# Nanobody variants against a bacterial PAS domain-containing protein

The surface this nanobody covers spans several helices, a few strands and an acidic loop of a bacterial PAS domain-containing protein. It mixes aromatic and aliphatic side chains with polar and charged ones.

Target sequence: MPKQSMEQHHEEVVKGIAEQLKPVLEKSPQAIYVYLDDVHKICNKIFADMLGYGSVKEWVEMEAPLSDVIEEDQGNVIAAYENASEKMIASEIGVRVKNVKSGKIIKTRMILAPIAYSGHIFVMHFISRV

Starting nanobody: QLQLQESGPGLVKPSETLSLTCTVSGGSVSGFGAVLSWIRQPPGKGLEWIGHIISSVYTNYNPSLKNRVTISVDTSKNQFSLKLSSVTAADTAVYYCARRNLAFKEFESRGQGTLVTVSS

Predicted structure:
């Protein structure tokens, strides 16, 4: 495909998956986030509140979201994500996150569930307090 | 709009350390899922993956090179680097840096490459 039409396809896929997941994010009682590409990500209010962000928009616009995970746990999150995105392997891991407002460490259980959309793999992250 | 450019010495003496830097513009080296890679092509041979670092934290290296390779990230300069120690003539190659993201894998950005010659 020409480079220009691949960029148009990319933008349509990112917009499409975000629209597809919108009702799930809005209605779910669980904290959820999903990375869509280098610069786009989505989450629900429950997730933003858990991490101490003032809004979904505030979290969506931050550049370094892995910094919310304590350093010792970051490698495990990345490894689980790589398995989900590259191999379609769903998993559950323990992850400690830092609330950005209070500084308190929160112990969480994170489920990574890969999903397919328009020929691409995205990873649903479901997070609950332990 | 994402661009990568390799920089570093084009000539390295045997037994010394090859050191290259990749400068990234139009994107971040530290984004979640960012995969920052080094690849080389020796003269007359195919591409050889050297290694990568994911999200500035998680490294994987080509097993044949792993004892000599370090990949690191400098977020303040939006750069990542390769150090390859104890070089020989076999390490003469065009070296490329590359970036992709674990989310949405169809786009990879790669530098134009820089020739490094290992010679006395």
């Amino acid at each position: 495909m020409p480079k220009q039409s691949m960029e148009q396809h990319h933008e349509e896929v990112v917009k499409g998956i975000a629209e597809q997941l919108k009702p799930v994010l809005e209605k779910s009682p669980q904290a959820i986030y999903v990375y869509l590409d280098d610069v786009h990500k989505i989450c629900n209010k429950i997730f933003a509140d858990m991490l101490g962000y003032g809004s979904v928009k505030e979290w969506v616009e931050m550049e370094a979201p892995l910094s919310d995970v304590i350093e010792e746990d970051q490698g495990n999150v990345i490894a689980a994500y790589e398995n989900a995105s590259e191999k379609m392997i769903a998993s559950e891991i323990g992850v400690r996150v830092k609330n950005v407002k209070s500084g308190k460490i929160i112990k969480t259980r994170m489920i990574l569930a890969p999903i397919a959309y328009s020929g691409h793999i995205f990873v649903m992250h479901f997070i609950s307090r332990v | 709009q994402l661009q990568l450019q390799e920089s570093g010495p084009g000539l390295v003496k045997p037994s010394e350390t090859l050191s290259l830097t990749c400068t990234v513009s139009g994107g971040s080296v530290s984004g979640f899922g960012a995969v920052l890679s080094w690849i080389r092509q020796p003269p007359g041979k195919g591409l050889e993956w050297i290694g990568h670092i994911i999200s500035s934290v998680y490294t994987n290296y080509n097993p044949s090179l792993k004892n000599r390779v370090t990949i690191s990230v400098d977020t303040s300069k939006n750069q990542f680097s390769l150090k390859l120690s104890s070089v020989t003539a076999a390490d003469t190659a065009v070296y490329y840096c590359a970036r992709r993201n674990l989310a949405f894998k169809e786009f990879e950005s790669r530098g134009q490459g820089t020739l490094v010659t290992v010679s006395s």

All structures and outcomes here are computed, not measured. Residues are numbered sequentially along each chain, without an antibody numbering scheme. Every mutation is made in the binder, and each trial is compared with the current lead, the best design so far.

## Trial 1: Ser30Asn

Ser30, in CDR1, has no steady contact with the target, so what does Ser30Asn do?

The prediction is about level, and the starting design remains the current lead. Asn30 only grazes target Glu63, probably too little to matter.

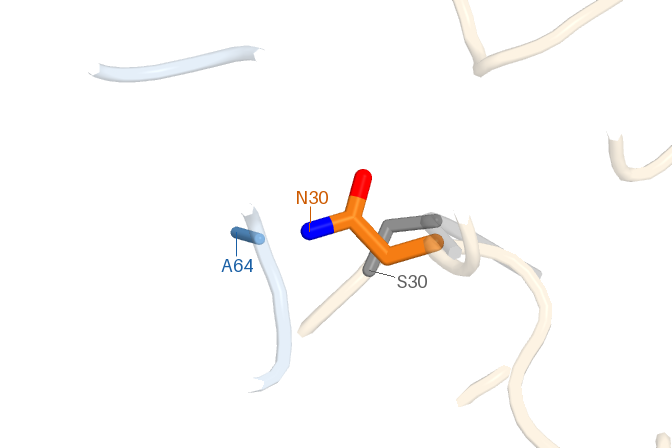
Ser30Asn near target Ala64, with the old side chain in gray, the new one in orange and the target in blue. These views use one predicted model apiece and draw its polar contacts as dashes; the text counts only contacts that most of the models share.

## Trial 2: Ile54Val and Phe107Trp

Ile54 in CDR2 rests on target Ile78, and Phe107 in CDR3 on target Met6 and Glu7. What follows from combining Ile54Val and Phe107Trp?

Predicted binding is essentially unchanged, and neither is kept. Val54 still meets target Ile78, Trp107 additionally reaches target His10, and hydrogen bonds appear elsewhere. The mutations may each be neutral, or may offset one another.

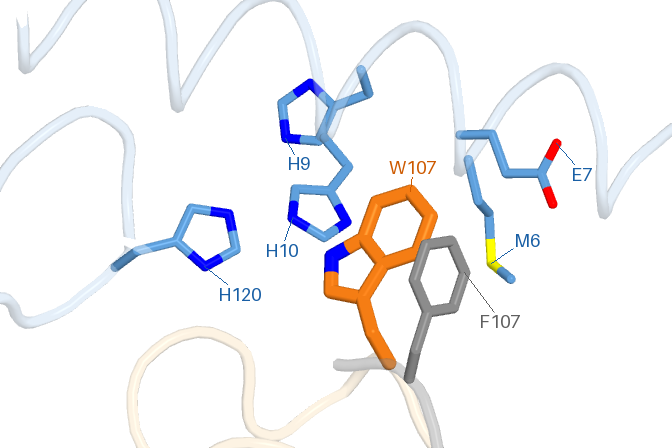
Phe107Trp beside target Met6, Glu7, His9, His10 and His120.

## Trial 3: Ser55Phe

How does Ser55Phe fare, replacing a CDR2 serine that touches target Ile78?

It is predicted to strengthen binding and becomes the current lead. Phe55 lies against target Tyr35, Leu66, Ile78 and Tyr81, likely burying a hydrophobic patch that serine cannot cover. The binder's Phe32 moves off target Leu66 and Tyr81 and onto the loop at Asp38, Val39 and His40.

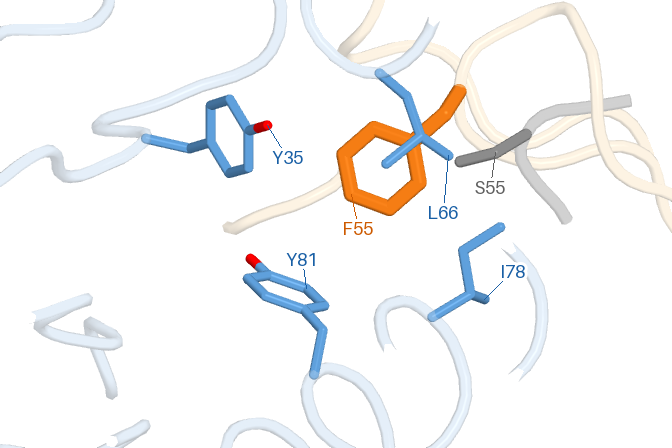
Ser55Phe among target Tyr35, Leu66, Ile78 and Tyr81.

## Trial 4: Asn101Ala

Asn101 in CDR3 sits against target Asp37 and Asp38, hydrogen bonding to the latter's side chain and backbone. What is the effect of Asn101Ala?

The calculation strongly disfavors it, so Asn101 stays. No reliable pose emerges. Alanine lacks both the reach and the polar groups of the amide, which probably helps seat CDR3 on the acidic loop.

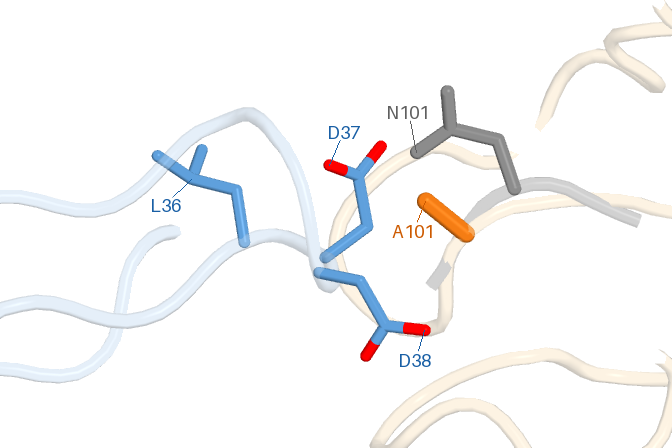
Asn101Ala next to target Leu36, Asp37 and Asp38.

## Trial 5: Phe32Arg

Phe32 in CDR1 contacts target Tyr35, Asp38 through Lys41, and Pro65, and its backbone bonds to that of target Glu63. What happens with Phe32Arg?

The variant comes out far behind in the prediction and is dropped. It cannot be placed with confidence. Despite the acidic residues nearby, this site probably prefers a flat ring to a flexible side chain carrying the same charge as target Lys41.

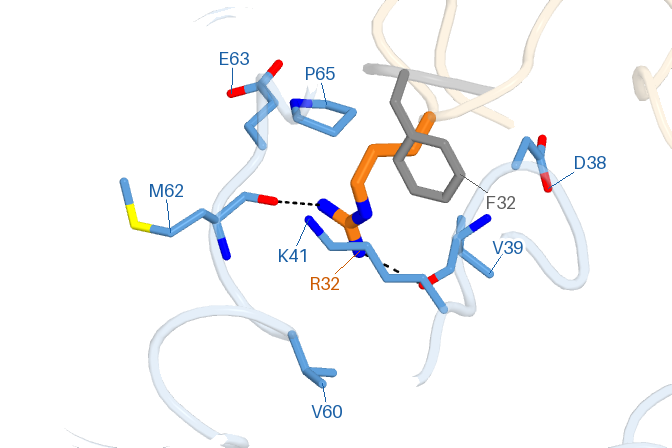
Phe32Arg with target Asp38, Val39, Lys41, Glu63 and Pro65.

## Trial 6: Arg99Asn

Arg99 in CDR3 forms a salt bridge with target Asp38, so how does Arg99Asn compare?

It is expected to reduce affinity sharply, and the current lead stands. The binding pose becomes uncertain. Short, neutral asparagine cannot reproduce the salt bridge, which suggests that this charge pair is an anchor.

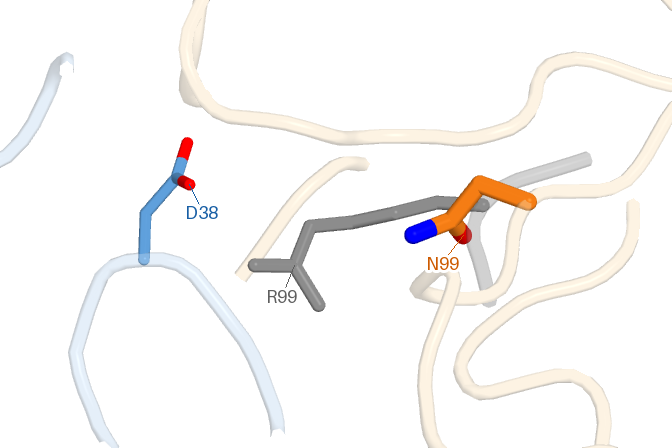
Arg99Asn beside target Asp38.

## Trial 7: Phe104Asn

Phe104 in CDR3 nestles among target His10, Val13, Val14, Asp37, His120 and Phe122. What does Phe104Asn bring?

Binding is predicted to weaken greatly, so Phe104 is retained. No dependable complex is found. A small polar amide would probably leave much of this space between helix and strand unfilled.

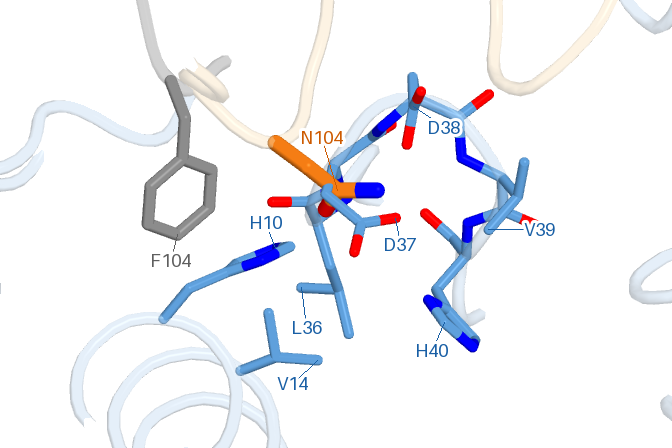
Phe104Asn, overlaid on the current lead's pose, with target His10, Val14 and Leu36 through His40.

## Trial 8: Phe55Ile

Phe55 covers target Tyr35, Leu66, Ile78 and Tyr81. How does the design respond to Phe55Ile?

It falls well behind in the prediction and is set aside. Ile55 merely brushes target Leu66, although the binder's Val57 gains contact with target Ile78. Hydrophobicity alone seems insufficient, as the shorter, branched side chain does not span the patch.

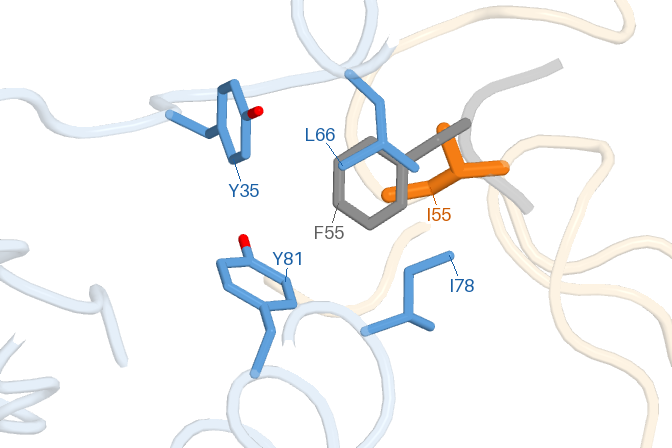
Phe55Ile among target Tyr35, Leu66, Ile78 and Tyr81.

## Trial 9: Arg100Tyr

What does Arg100Tyr do to a design in which this CDR3 arginine makes a salt bridge with target Glu86?

The mutation is heavily disfavored by the calculation and is not adopted. The model settles on no trustworthy pose. Tyrosine is large but uncharged, so the lost charge pairing is the likely cause.

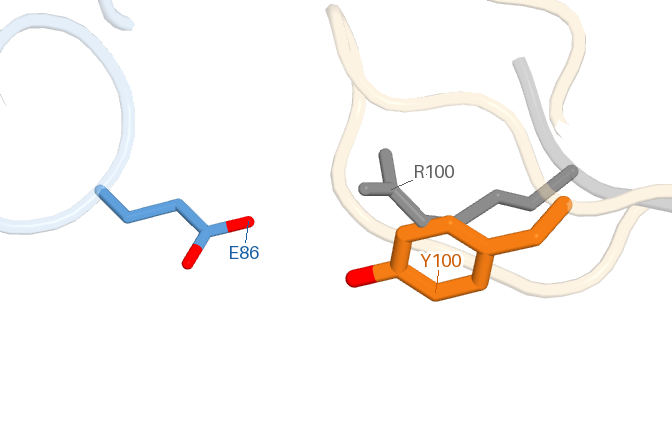
Arg100Tyr beside target Glu86.

## Trial 10: Phe55Leu

With Phe55 resting on target Tyr35, Leu66, Ile78 and Tyr81, what comes of Phe55Leu?

A large loss of affinity is expected, and phenylalanine stays. The pose is too uncertain to read contacts from. Taken with the isoleucine variant, this suggests that the patch needs the breadth of an aromatic ring.

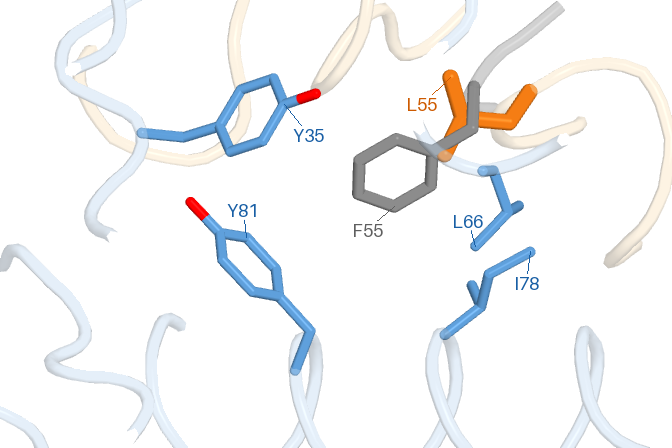
Phe55Leu with target Tyr35, Leu66, Ile78 and Tyr81.

## Trial 11: Phe32Tyr

Phe32 lies along target Tyr35, Asp38 through Lys41, and Pro65. What difference does the added hydroxyl of Phe32Tyr make?

It is expected to enhance affinity, and Tyr32 joins Phe55 in the current lead. The ring keeps those neighbors and adds hydrogen bonds to target Lys41 and the backbone of Met62, while its own backbone switches partners from target Glu63 to Asp38. Unlike arginine, tyrosine offers polar bonds without giving up the ring, which plausibly explains the gain.

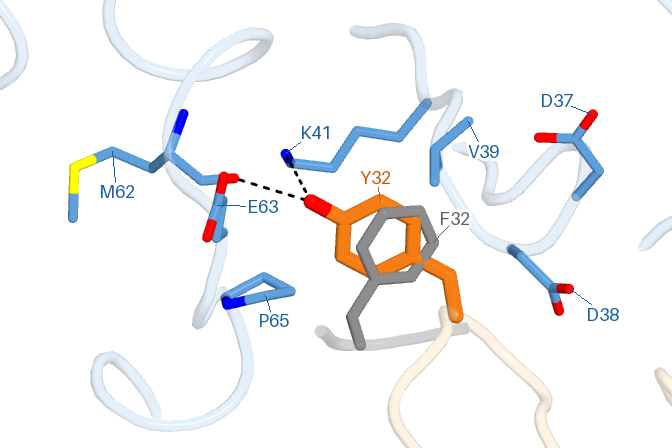
Phe32Tyr with target Asp38, Val39, Lys41, Met62, Glu63 and Pro65.

## Trial 12: Gly31Ala

Gly31 in CDR1 only skims target Asp38, so where does Gly31Ala leave the design?

It ends up far behind in the prediction, and glycine is kept. Ala31 presses against target Asp38, and the binder's Glu106 gains a hydrogen bond to target His120. These contacts do not explain the drop; perhaps CDR1 needs glycine's backbone freedom.

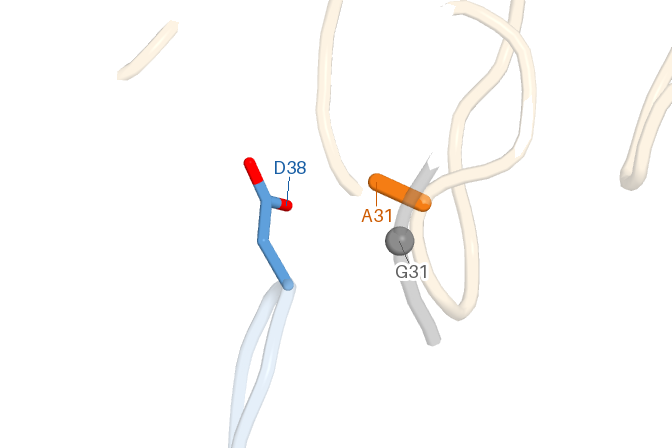
Gly31Ala next to target Asp38.

## Trial 13: Ala34Thr and Glu106Leu

Ala34 in CDR1 lightly touches target Asp38, as Glu106 in CDR3 does target His9 and His120. How do Ala34Thr and Glu106Leu fare together?

The pair is favored by the calculation, and both enter the current lead. Thr34 stays in marginal contact with target Asp38, while Leu106 settles on target Met6. Among other shifts, the binder's Gln1 meets target Lys3, and its Asn101 trades a hydrogen bond to target Asp38 for packing. Leucine suits a methionine neighbor, but neither mutation can be credited alone.

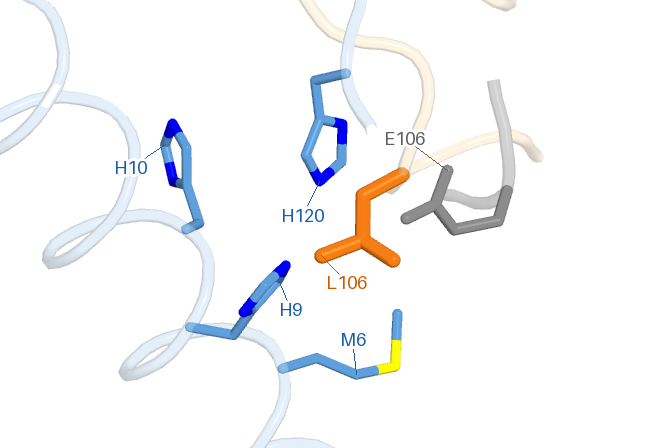
Glu106Leu near target Met6, His9, His10 and His120.

## Trial 14: Tyr32Phe and Ile54Arg

Tyr32 hydrogen bonds with target Asp38, Lys41 and Met62, and Ile54 leans on target Ile78 and Glu82. What results from Tyr32Phe with Ile54Arg?

The combination is predicted to weaken binding severely, and neither is carried forward. Phe32 loses those bonds and shifts toward target Leu66 and Tyr81, while the binder's Phe55 leaves target Tyr35 and Leu66. Arg54 forms a salt bridge with target Glu82 but gives up Ile78. The disturbed packing probably outweighs the new charge pair, though each mutation's share is unknown.

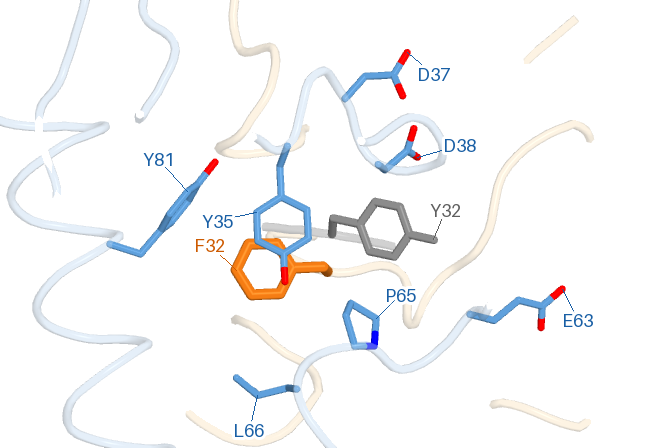
Tyr32Phe with target Tyr35, Asp38, Pro65, Leu66 and Tyr81.

## Trial 15: Phe104Asn

Phe104 still contacts target His10, Val13, Val14, Asp37, His120 and Phe122. What does Phe104Asn do now that the binder carries Tyr32, Thr34 and Leu106?

It is expected to reduce affinity, less drastically than before, and is not kept. Asn104 hydrogen bonds to target His10 and touches Asp37, but loses the valines, His120 and Phe122. A polar bond apparently cannot make up for that buried surface.

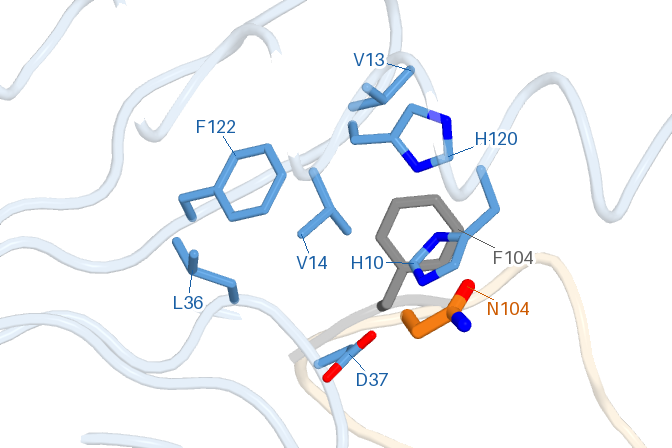
Phe104Asn among target His10, Val13, Val14, Asp37, His120 and Phe122.

## Trial 16: Phe55Tyr

What is the effect of Phe55Tyr, which adds a hydroxyl to the ring lying on target Tyr35, Leu66, Ile78 and Tyr81?

The calculation disfavors it by a wide margin, leaving Phe55 in place. Tyr55 bonds to the backbone of target Ser67 but loses Tyr35 and Tyr81, and the binder's Tyr32 comes away from target Asp38. Accommodating the hydroxyl seems to displace both binder rings.

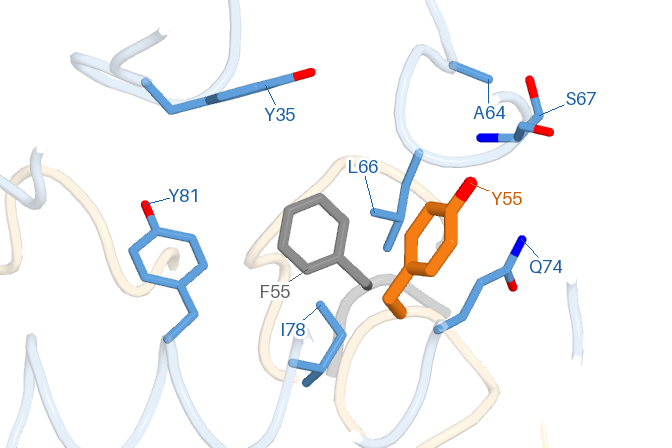
Phe55Tyr with target Tyr35, Leu66, Ser67, Ile78 and Tyr81.

## Trial 17: Ala103Met

Ala103 in CDR3 touches target Tyr35 and Asp37, and its backbone bonds to target Tyr81. How does Ala103Met compare?

It comes out behind in the prediction, so alanine remains. Met103 adds packing with target Leu36, Tyr81 and Phe122, and its backbone bond moves to target His120. However, the binder's Asn101, Leu102 and Leu106 lose contacts, suggesting that the extra bulk unseats neighboring parts of CDR3.

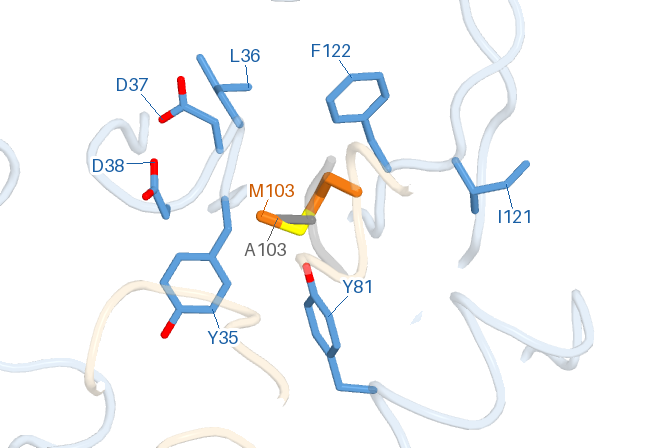
Ala103Met beside target Tyr35, Leu36, Asp37, Tyr81 and Phe122.

## Trial 18: Ile54Asn

Ile54 lies against target Ile78 and Glu82, so what does Ile54Asn change?

Predicted binding is much weaker, and the current lead holds. Asn54 hydrogen bonds to target Glu82 but leaves Ile78, and the binder's Tyr32 loses target Asp38. Nonpolar contact with Ile78 probably matters, as the valine variant keeps it and the arginine variant does not.

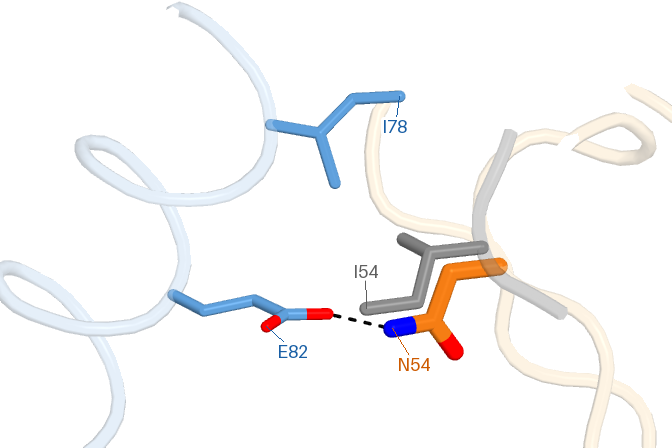
Ile54Asn beside target Ile78 and Glu82.

## The best design and what the target wants

The best design overall is that of trial 13, carrying Phe32Tyr, Ala34Thr, Ser55Phe and Glu106Leu. It comes out far ahead of the start in the prediction, with a confidently modelled interface.

Final sequence: QLQLQESGPGLVKPSETLSLTCTVSGGSVSGYGTVLSWIRQPPGKGLEWIGHIIFSVYTNYNPSLKNRVTISVDTSKNQFSLKLSSVTAADTAVYYCARRNLAFKLFESRGQGTLVTVSS

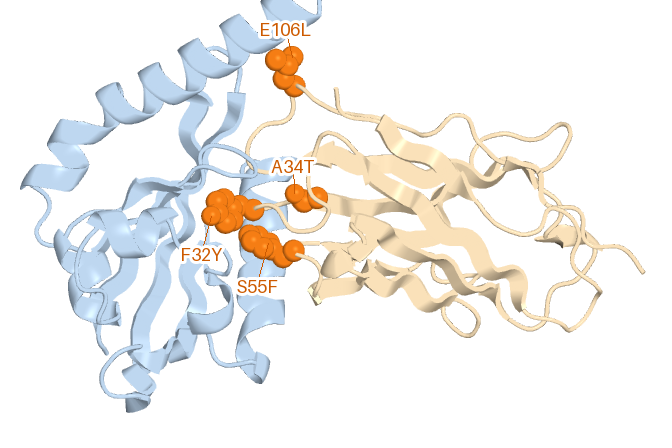
The whole final complex, with the target in pale blue, the binder in pale orange and side chains that differ from the start as orange spheres.

The predictions favor a binder built around aromatic side chains: Phe55 on the patch formed by target Tyr35, Leu66, Ile78 and Tyr81, Phe104 between the target's first helix and Phe122, and Tyr32 where it can bond to target Lys41 and Met62. They also favor Arg99 and Arg100 opposite target Asp38 and Glu86, Asn101 against the acidic loop, and a nonpolar residue at binder position 54. Thr34 and Leu106 are supported only as a pair.

The calculations argue against removing those positive charges, enlarging binder Gly31 or Ala103, putting arginine at position 32 or asparagine at 54 or 104, and replacing Phe55 even with isoleucine, leucine or tyrosine. On this surface, a new hydrogen bond appears to help only when the surrounding packing survives.